The binder, a nanobody, covered a surface of a NifU family protein made mostly of β-strands, where hydrophobic side chains lie among acidic and basic ones. All structures here were predicted, and every binding outcome was inferred from them without any measurement.

Target sequence: MPQKAGDNREILKTVLKGIEKFNDLRAPEARAQLVEFREGKILVRFSGQMCFSCGVFDYFEDLLYEIRDLGIKVEIKDFRRESEDCYLVLYKI

Starting nanobody: QVKLQESGGGLVQPGGSLRLSCASSVPLSKLDLLGWYRQAPGKQRELVAGISSQGNTFYADSVKGRFTISRDDAKNTVFLQMNSLTTEDTAVYYCNALDIRGLRFSGYWGQGTQVTVSS

Predicted complex (target, then binder):
């Protein structure tokens, strides 16, 4: 299905809103930052005290549910620890 | 195989500047995320700066306003301009590239370049 540039921009706005809500709710222990959005792939950088916890995946899921609550069906596809205080997470629409 | 080669490190006095370069063996357009990390003696490796394929940049809090990451796709090169250097910036600086293949991360590292800030 071809997708108009306007649809991608509306999806991007919604993803950014989800990230903003996540950051508001999880500060100061967690911060999420959009790294890249293209072709249904959403790359997010997580940082903060969350990176040293046993429950780090729960933070990735918290953002997942914020975005789903806004109406975008997403999945976590991969994640990795990039540095001591940083995770990268790949979400897919 | 992505190969990354850093250059531009050296000895500099506090308050000085350096520009690091990272040459890629592949076009930068084939890489999803490019970045600089550093490791000081006795410390863990930490993110310094990153730049996405769409031009989004991000920086460690400790270097914001002093360091600038950039890319030159025609030269397959990523740069780190480091201004207002202090002794706390002394470290080996590593270039890193990341691509996403089959919805999985693949990462590549350079060998590093030493930056020493000393009076």

Residues are numbered sequentially along each chain, not by an antibody scheme. Each mutant was compared with the parent sequence, the best design up to that point.

## Mutant 1: L33F

The binder's L33, in CDR1, rested against the target's V35 and L88. The predicted effect of L33F on binding was strongly negative. No reliable binding pose emerged, which suggests that the rigid, larger ring fitted poorly into the space leucine had occupied.

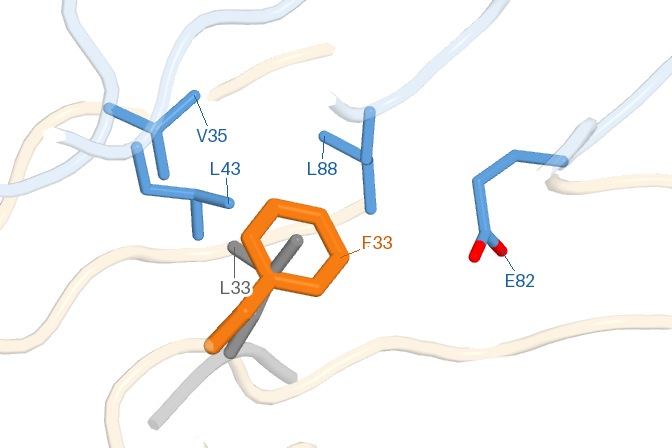
The L33F swap, with the old side chain in gray, the new one in orange, and target residues V35, L43, E82 and L88 in blue. The close-ups each come from a single predicted structure, whose polar contacts are dashed; the description keeps to bonds found in a majority of the models.

## Mutant 2: S106F and G107P

Neither S106 nor G107, in the binder's CDR3, touched the target consistently. With S106F and G107P, the binder was predicted to hold the target about as firmly. The new residues found no lasting partners either, although the binder's I100 gained a contact with target L43. The added hydrophobic surface apparently went unused, and the swaps were not kept.

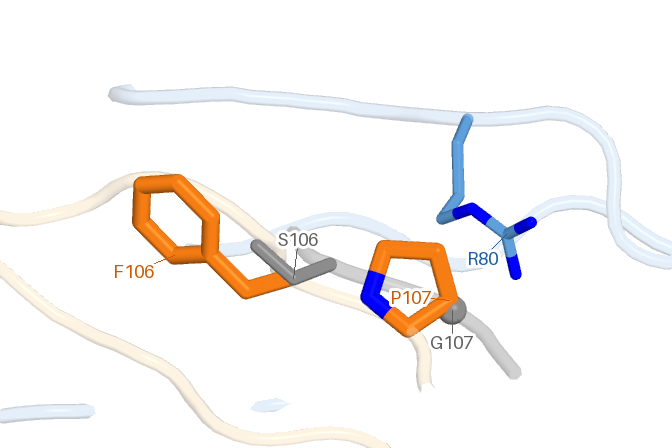
S106F and G107P, shown with target R80.

## Mutant 3: L33N and F105D

The binder's L33 touched target V35 and L88, while F105, in CDR3, nestled among target L43, D78, F79, R80, L88, V89 and L90 and hydrogen-bonded to D78 through its backbone. The L33N/F105D mutant was a much weaker predicted binder than the parent sequence and could not be placed with confidence. Polar groups probably suited these largely hydrophobic surroundings poorly, though the two swaps were not separated.

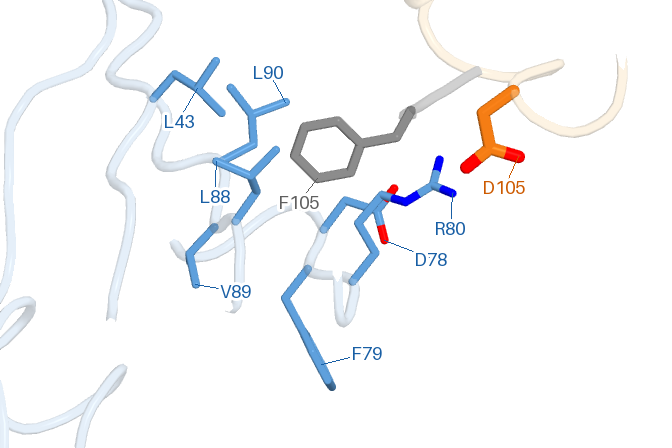
F105D laid onto the parent's pose, among target L43, D78, F79, R80, L88, V89 and L90.

## Mutant 4: S53R and N56G

In CDR2, the binder's S53 hydrogen-bonded to target E36 through both side chain and backbone, and N56 bonded to the backbone of target V35. Together, S53R and N56G had a strongly negative effect on computed binding, leaving no dependable pose. Arginine can pair with glutamate, but here that may not have made up for losing short, well-placed hydrogen-bonding side chains.

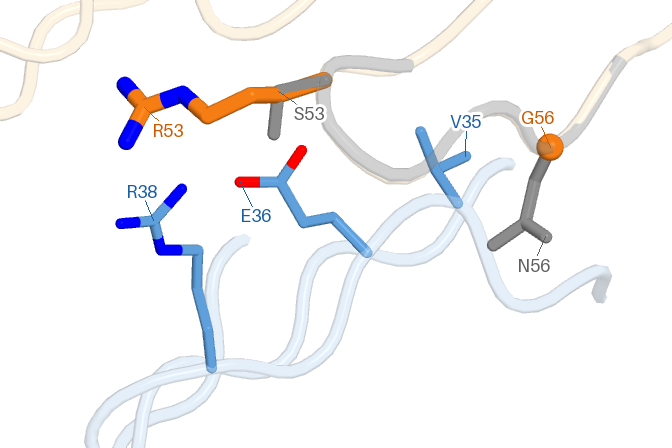
S53R and N56G superimposed on the parent's pose, beside target V35, E36 and R38.

## Mutant 5: L103Y and R104G

The binder's L103, in CDR3, lay against target K41, K77, L90 and K92, whereas R104 only grazed target D78. With L103Y and R104G, the modelled binder held the target far less firmly. Its position was too uncertain to assign contacts. Tyrosine may have been too bulky, or glycine may have loosened the loop just before F105.

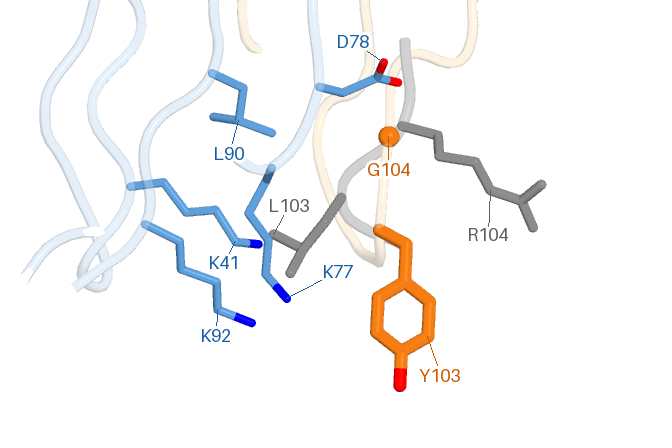
L103Y and R104G with target K41, K77, D78, L90 and K92.

## Mutant 6: S52L

The binder's S52, in CDR2, sat against target V35 and hydrogen-bonded to its backbone. The S52L mutant was predicted to bind much more weakly than the parent sequence. No convincing complex formed in the model, probably because leucine needed more room than was available so close to the target's strand.

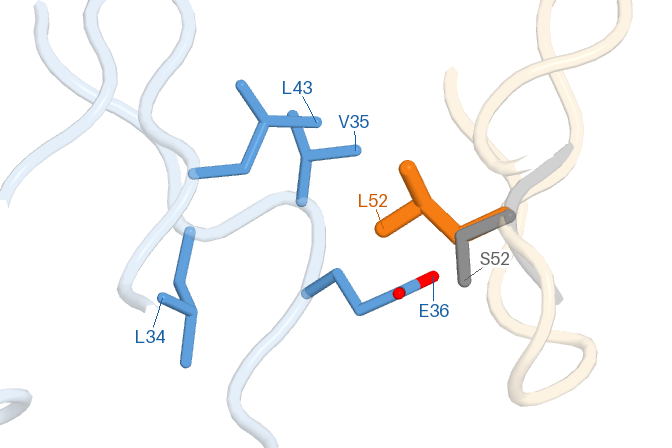
S52L placed on the parent's pose, near target L34, V35, E36 and L43.

## Mutant 7: G107D

G107, late in the binder's CDR3, had no persistent contact with the target. The effect of G107D on predicted binding was positive. The aspartate formed a salt bridge with target R80, which likely explains the gain, since the uncharged proline of mutant 2 had offered no such pairing. G107D was carried into the parent sequence.

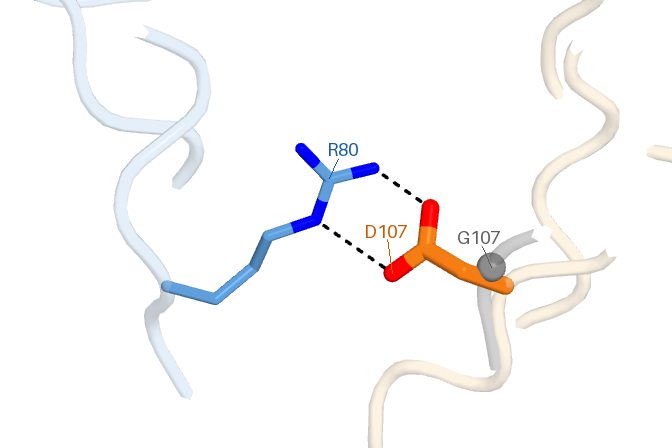
G107D and target R80.

## Mutant 8: S53P and L103F

The binder's S53 hydrogen-bonded to target E36, and L103 contacted target K41, K77, L90 and K92. With S53P and L103F, the binder was expected to hold the target less firmly. Proline touched E36 without the hydrogen bond, and phenylalanine traded K77 for target G40. The binder's Q54 also shifted its hydrogen bond from target F37 to E36, and F105 lost target V89. Either the missing hydroxyl or a ring that nudged CDR3 could have been responsible.

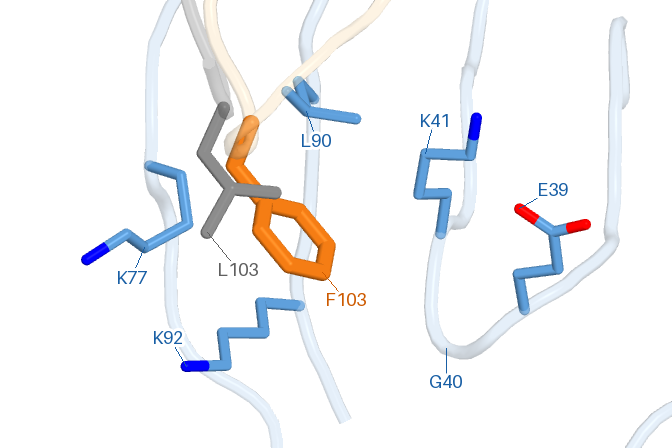
L103F with target E39, G40, K41, K77, L90 and K92.

## Mutant 9: S52L

In the parent sequence carrying D107, the binder's S52 only brushed target V35 and E36. The S52L mutant was again a far weaker predicted binder, with no trustworthy pose. Even a lightly contacting residue can apparently sit where there is little space to grow.

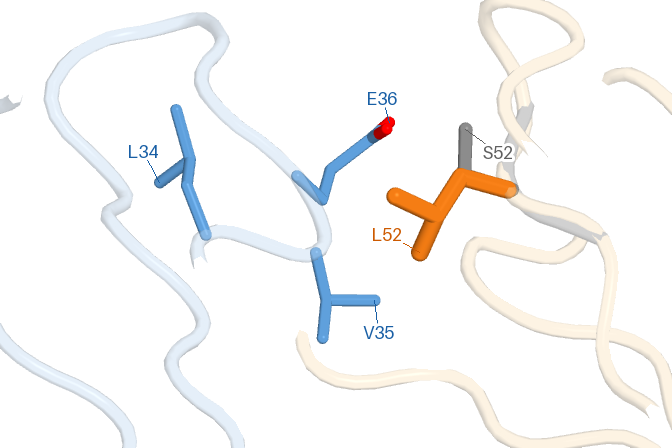
S52L overlaid on the parent's pose, next to target L34, V35 and E36.

## Mutant 10: D32S

The binder's D32, in CDR1, formed a salt bridge with target R38 but also lay near the like-charged target E36. The computed effect of D32S on binding was negative. Serine scarcely reached either residue, and CDR3 contacts shifted, with L103 leaving target K41 and the R101 backbone bonding to it. The salt bridge was probably worth more than relief from the repulsion.

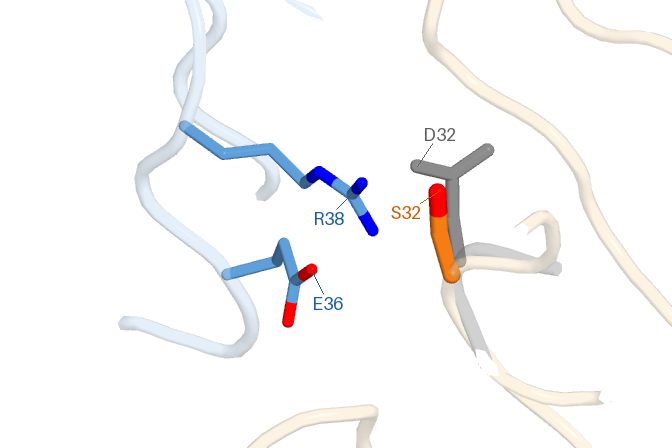
D32S with target E36 and R38.

## Mutant 11: D32E and L103M

The binder's D32 paired with target R38, and L103 leaned on target K41, K77, L90 and K92. With D32E and L103M, the binder held the target less firmly in the prediction. Glutamate kept the salt bridge but pressed against target E36, while methionine retained only K41 and K92. Closer like charges, reduced packing or both may have caused the decline.

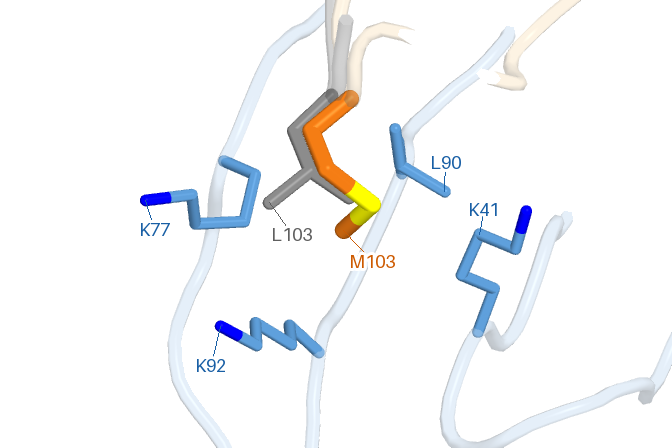
L103M with target K41, K77, L90 and K92.

## Mutant 12: S52G and F58Y

In the binder's CDR2, S52 lightly touched target V35 and E36, and F58 lay against target V35 and R45. The S52G/F58Y mutant was about equal to the parent sequence in predicted binding and was not kept. Glycine grazed E36, and tyrosine contacted only R45. The binder's N56 regained its hydrogen bond to the V35 backbone as Q54 lost its bond to target F37, so small gains and losses may have cancelled.

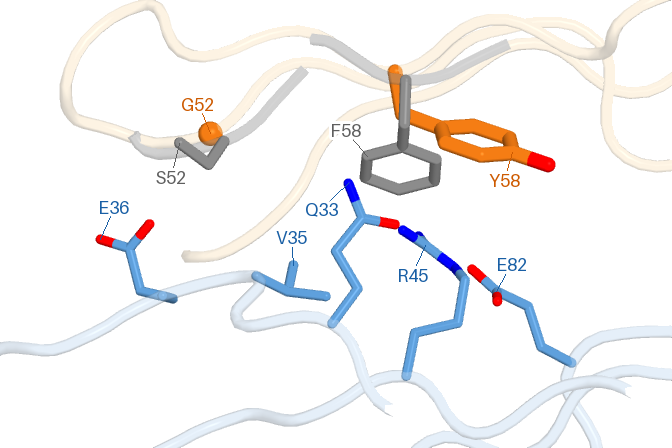
S52G and F58Y with target Q33, V35, E36, R45 and E82.

## Mutant 13: S29Q and S52H

The binder's S29, in CDR1, made marginal contact with target R38, as S52 did with target V35 and E36. The predicted effect of S29Q with S52H was strongly negative, and the binder had no well-defined position. Crowding by histidine would agree with both S52L results, although a contribution from S29Q could not be excluded.

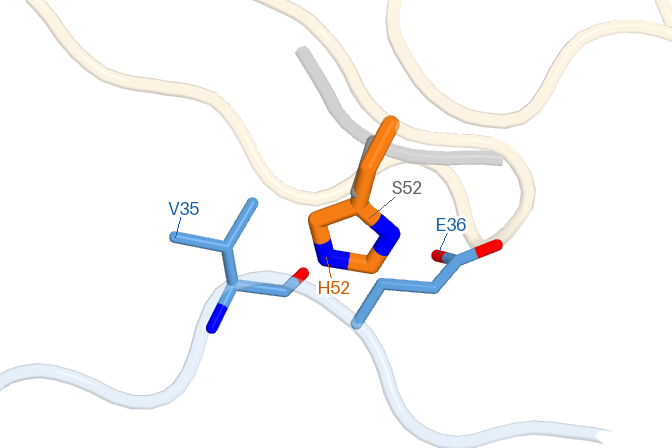
S52H with target V35 and E36.

## Mutant 14: F58R and F105D

The binder's F58 covered target V35 and R45, and F105 occupied the patch around target L43, F79, L88 and L90. With F58R and F105D, the binder was predicted to hold the target far less firmly, and no credible pose remained. As in mutant 3, a charge in place of the F105 ring was a likely cause, but arginine at 58 could also have repelled R45.

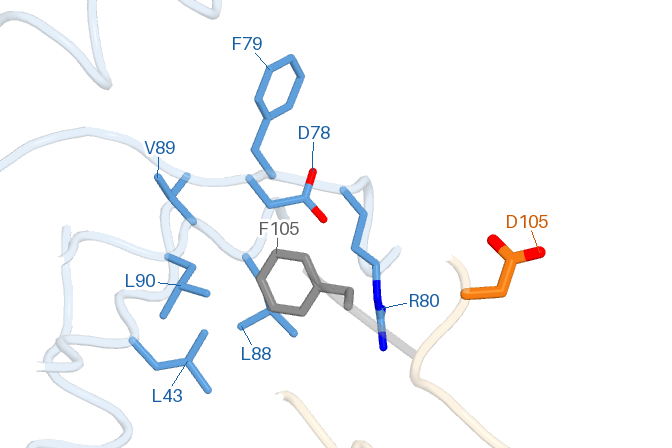
F105D set onto the parent's pose, with target L43, D78, F79, R80, L88, V89 and L90.

## Mutant 15: Q54R and N56V

In CDR2, the binder's Q54 hydrogen-bonded to the backbone of target F37, while N56 hardly met target V35. The Q54R/N56V mutant was a much stronger predicted binder than the parent sequence. Arginine lay along target E36 and F37, and valine settled against target Q33 and V35. In the framework, Y37 lost its packing against target E82, and D61 approached the like-charged target D85. Better coverage of the strand, perhaps helped by a positive charge near E36, plausibly outweighed these costs. Neither swap was tested alone, and both were carried forward.

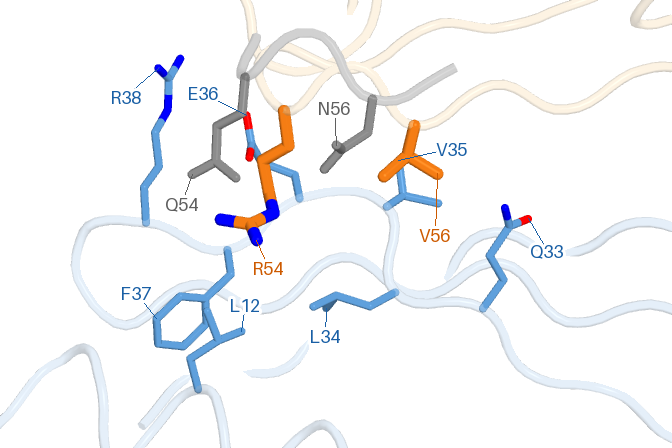
Q54R and N56V with target residues including Q33, V35, E36 and F37.

## Mutant 16: F58V and I100L

The binder's F58 touched target V35 and R45, and I100, in CDR3, touched target K41 and L90. The joint effect of F58V and I100L on modelled binding was positive. Valine kept only the R45 contact, leucine reached target L43 as well as L90, and the binder's D32 gained a salt bridge with K41. Leucine may have fitted the hydrophobic patch better while freeing K41, but the credit could not be divided between the swaps. Both entered the parent sequence.

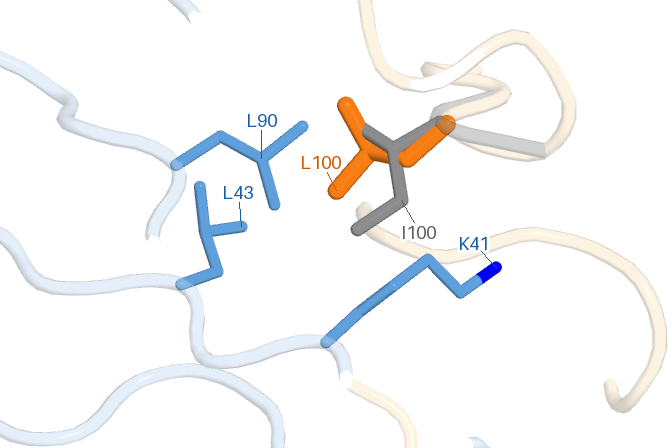
I100L with target K41, L43 and L90.

## Mutant 17: L33Y and R104Y

The binder's L33 now rested on target L43, and R104 skimmed target D78 and L90. With L33Y and R104Y, the binder was computed to hold the target far less firmly. Yet Y33 contacted target V35, L43 and L88 and hydrogen-bonded to target R45 and E82, while Y104 lay against D78. These contacts did not explain the loss, although it echoed the result for the aromatic swap L33F.

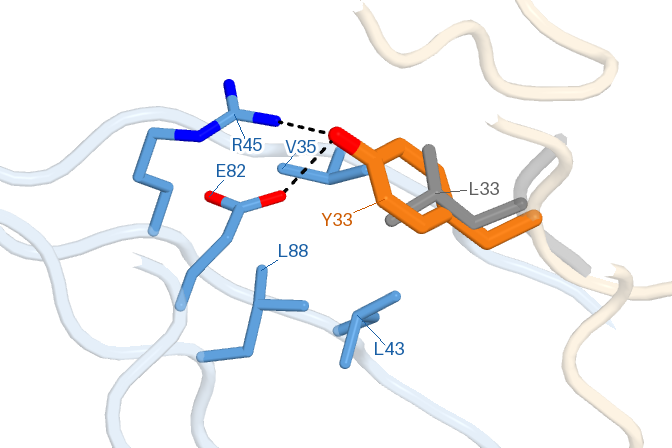
L33Y with target V35, L43, R45, E82 and L88.

## The final design and what the predictions favored

The best design was mutant 16, which carried Q54R, N56V, F58V, I100L and G107D. It was predicted to bind far better than the starting nanobody, with a confidently modelled interface.

Final nanobody: QVKLQESGGGLVQPGGSLRLSCASSVPLSKLDLLGWYRQAPGKQRELVAGISSRGVTVYADSVKGRFTISRDDAKNTVFLQMNSLTTEDTAVYYCNALDLRGLRFSDYWGQGTQVTVSS

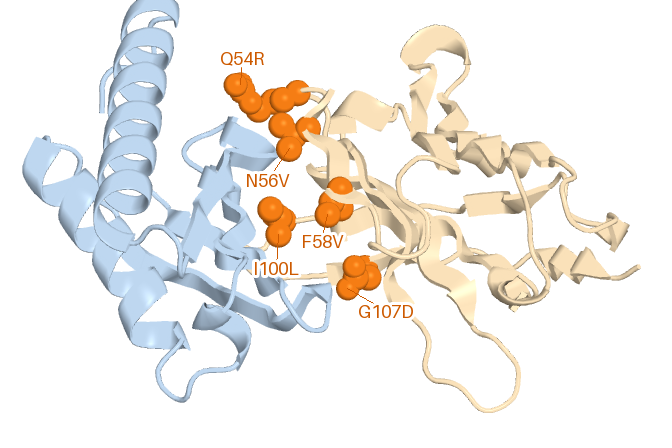
The whole final complex, with the target in pale blue, the binder in pale orange and the side chains that differ from the start as orange spheres.

The predictions favored a binder that covered the target's hydrophobic patch around L43, L88 and L90, with phenylalanine at binder position 105 and leucines at 33, 100 and 103. Around this core, they favored aspartates facing basic target residues: D32 toward R38 and K41, and D107 toward R80. Single swaps supported both aspartates, whereas positions 100, 103 and 105 were changed only alongside others.

Along the target strand from Q33 to F37, the preferred CDR2 had a small residue at 52, a serine at 53 to hydrogen-bond with target E36, and the pair R54 and V56 lying against the strand. Position 58 did not need an aromatic ring, since valine still reached target R45.

The predictions argued against bulky side chains at binder position 52, aromatic rings at 33 and removal of the charge at 32. On the less direct evidence of paired swaps, they also disfavored aspartate at 105 and the replacements tried for S53 and L103.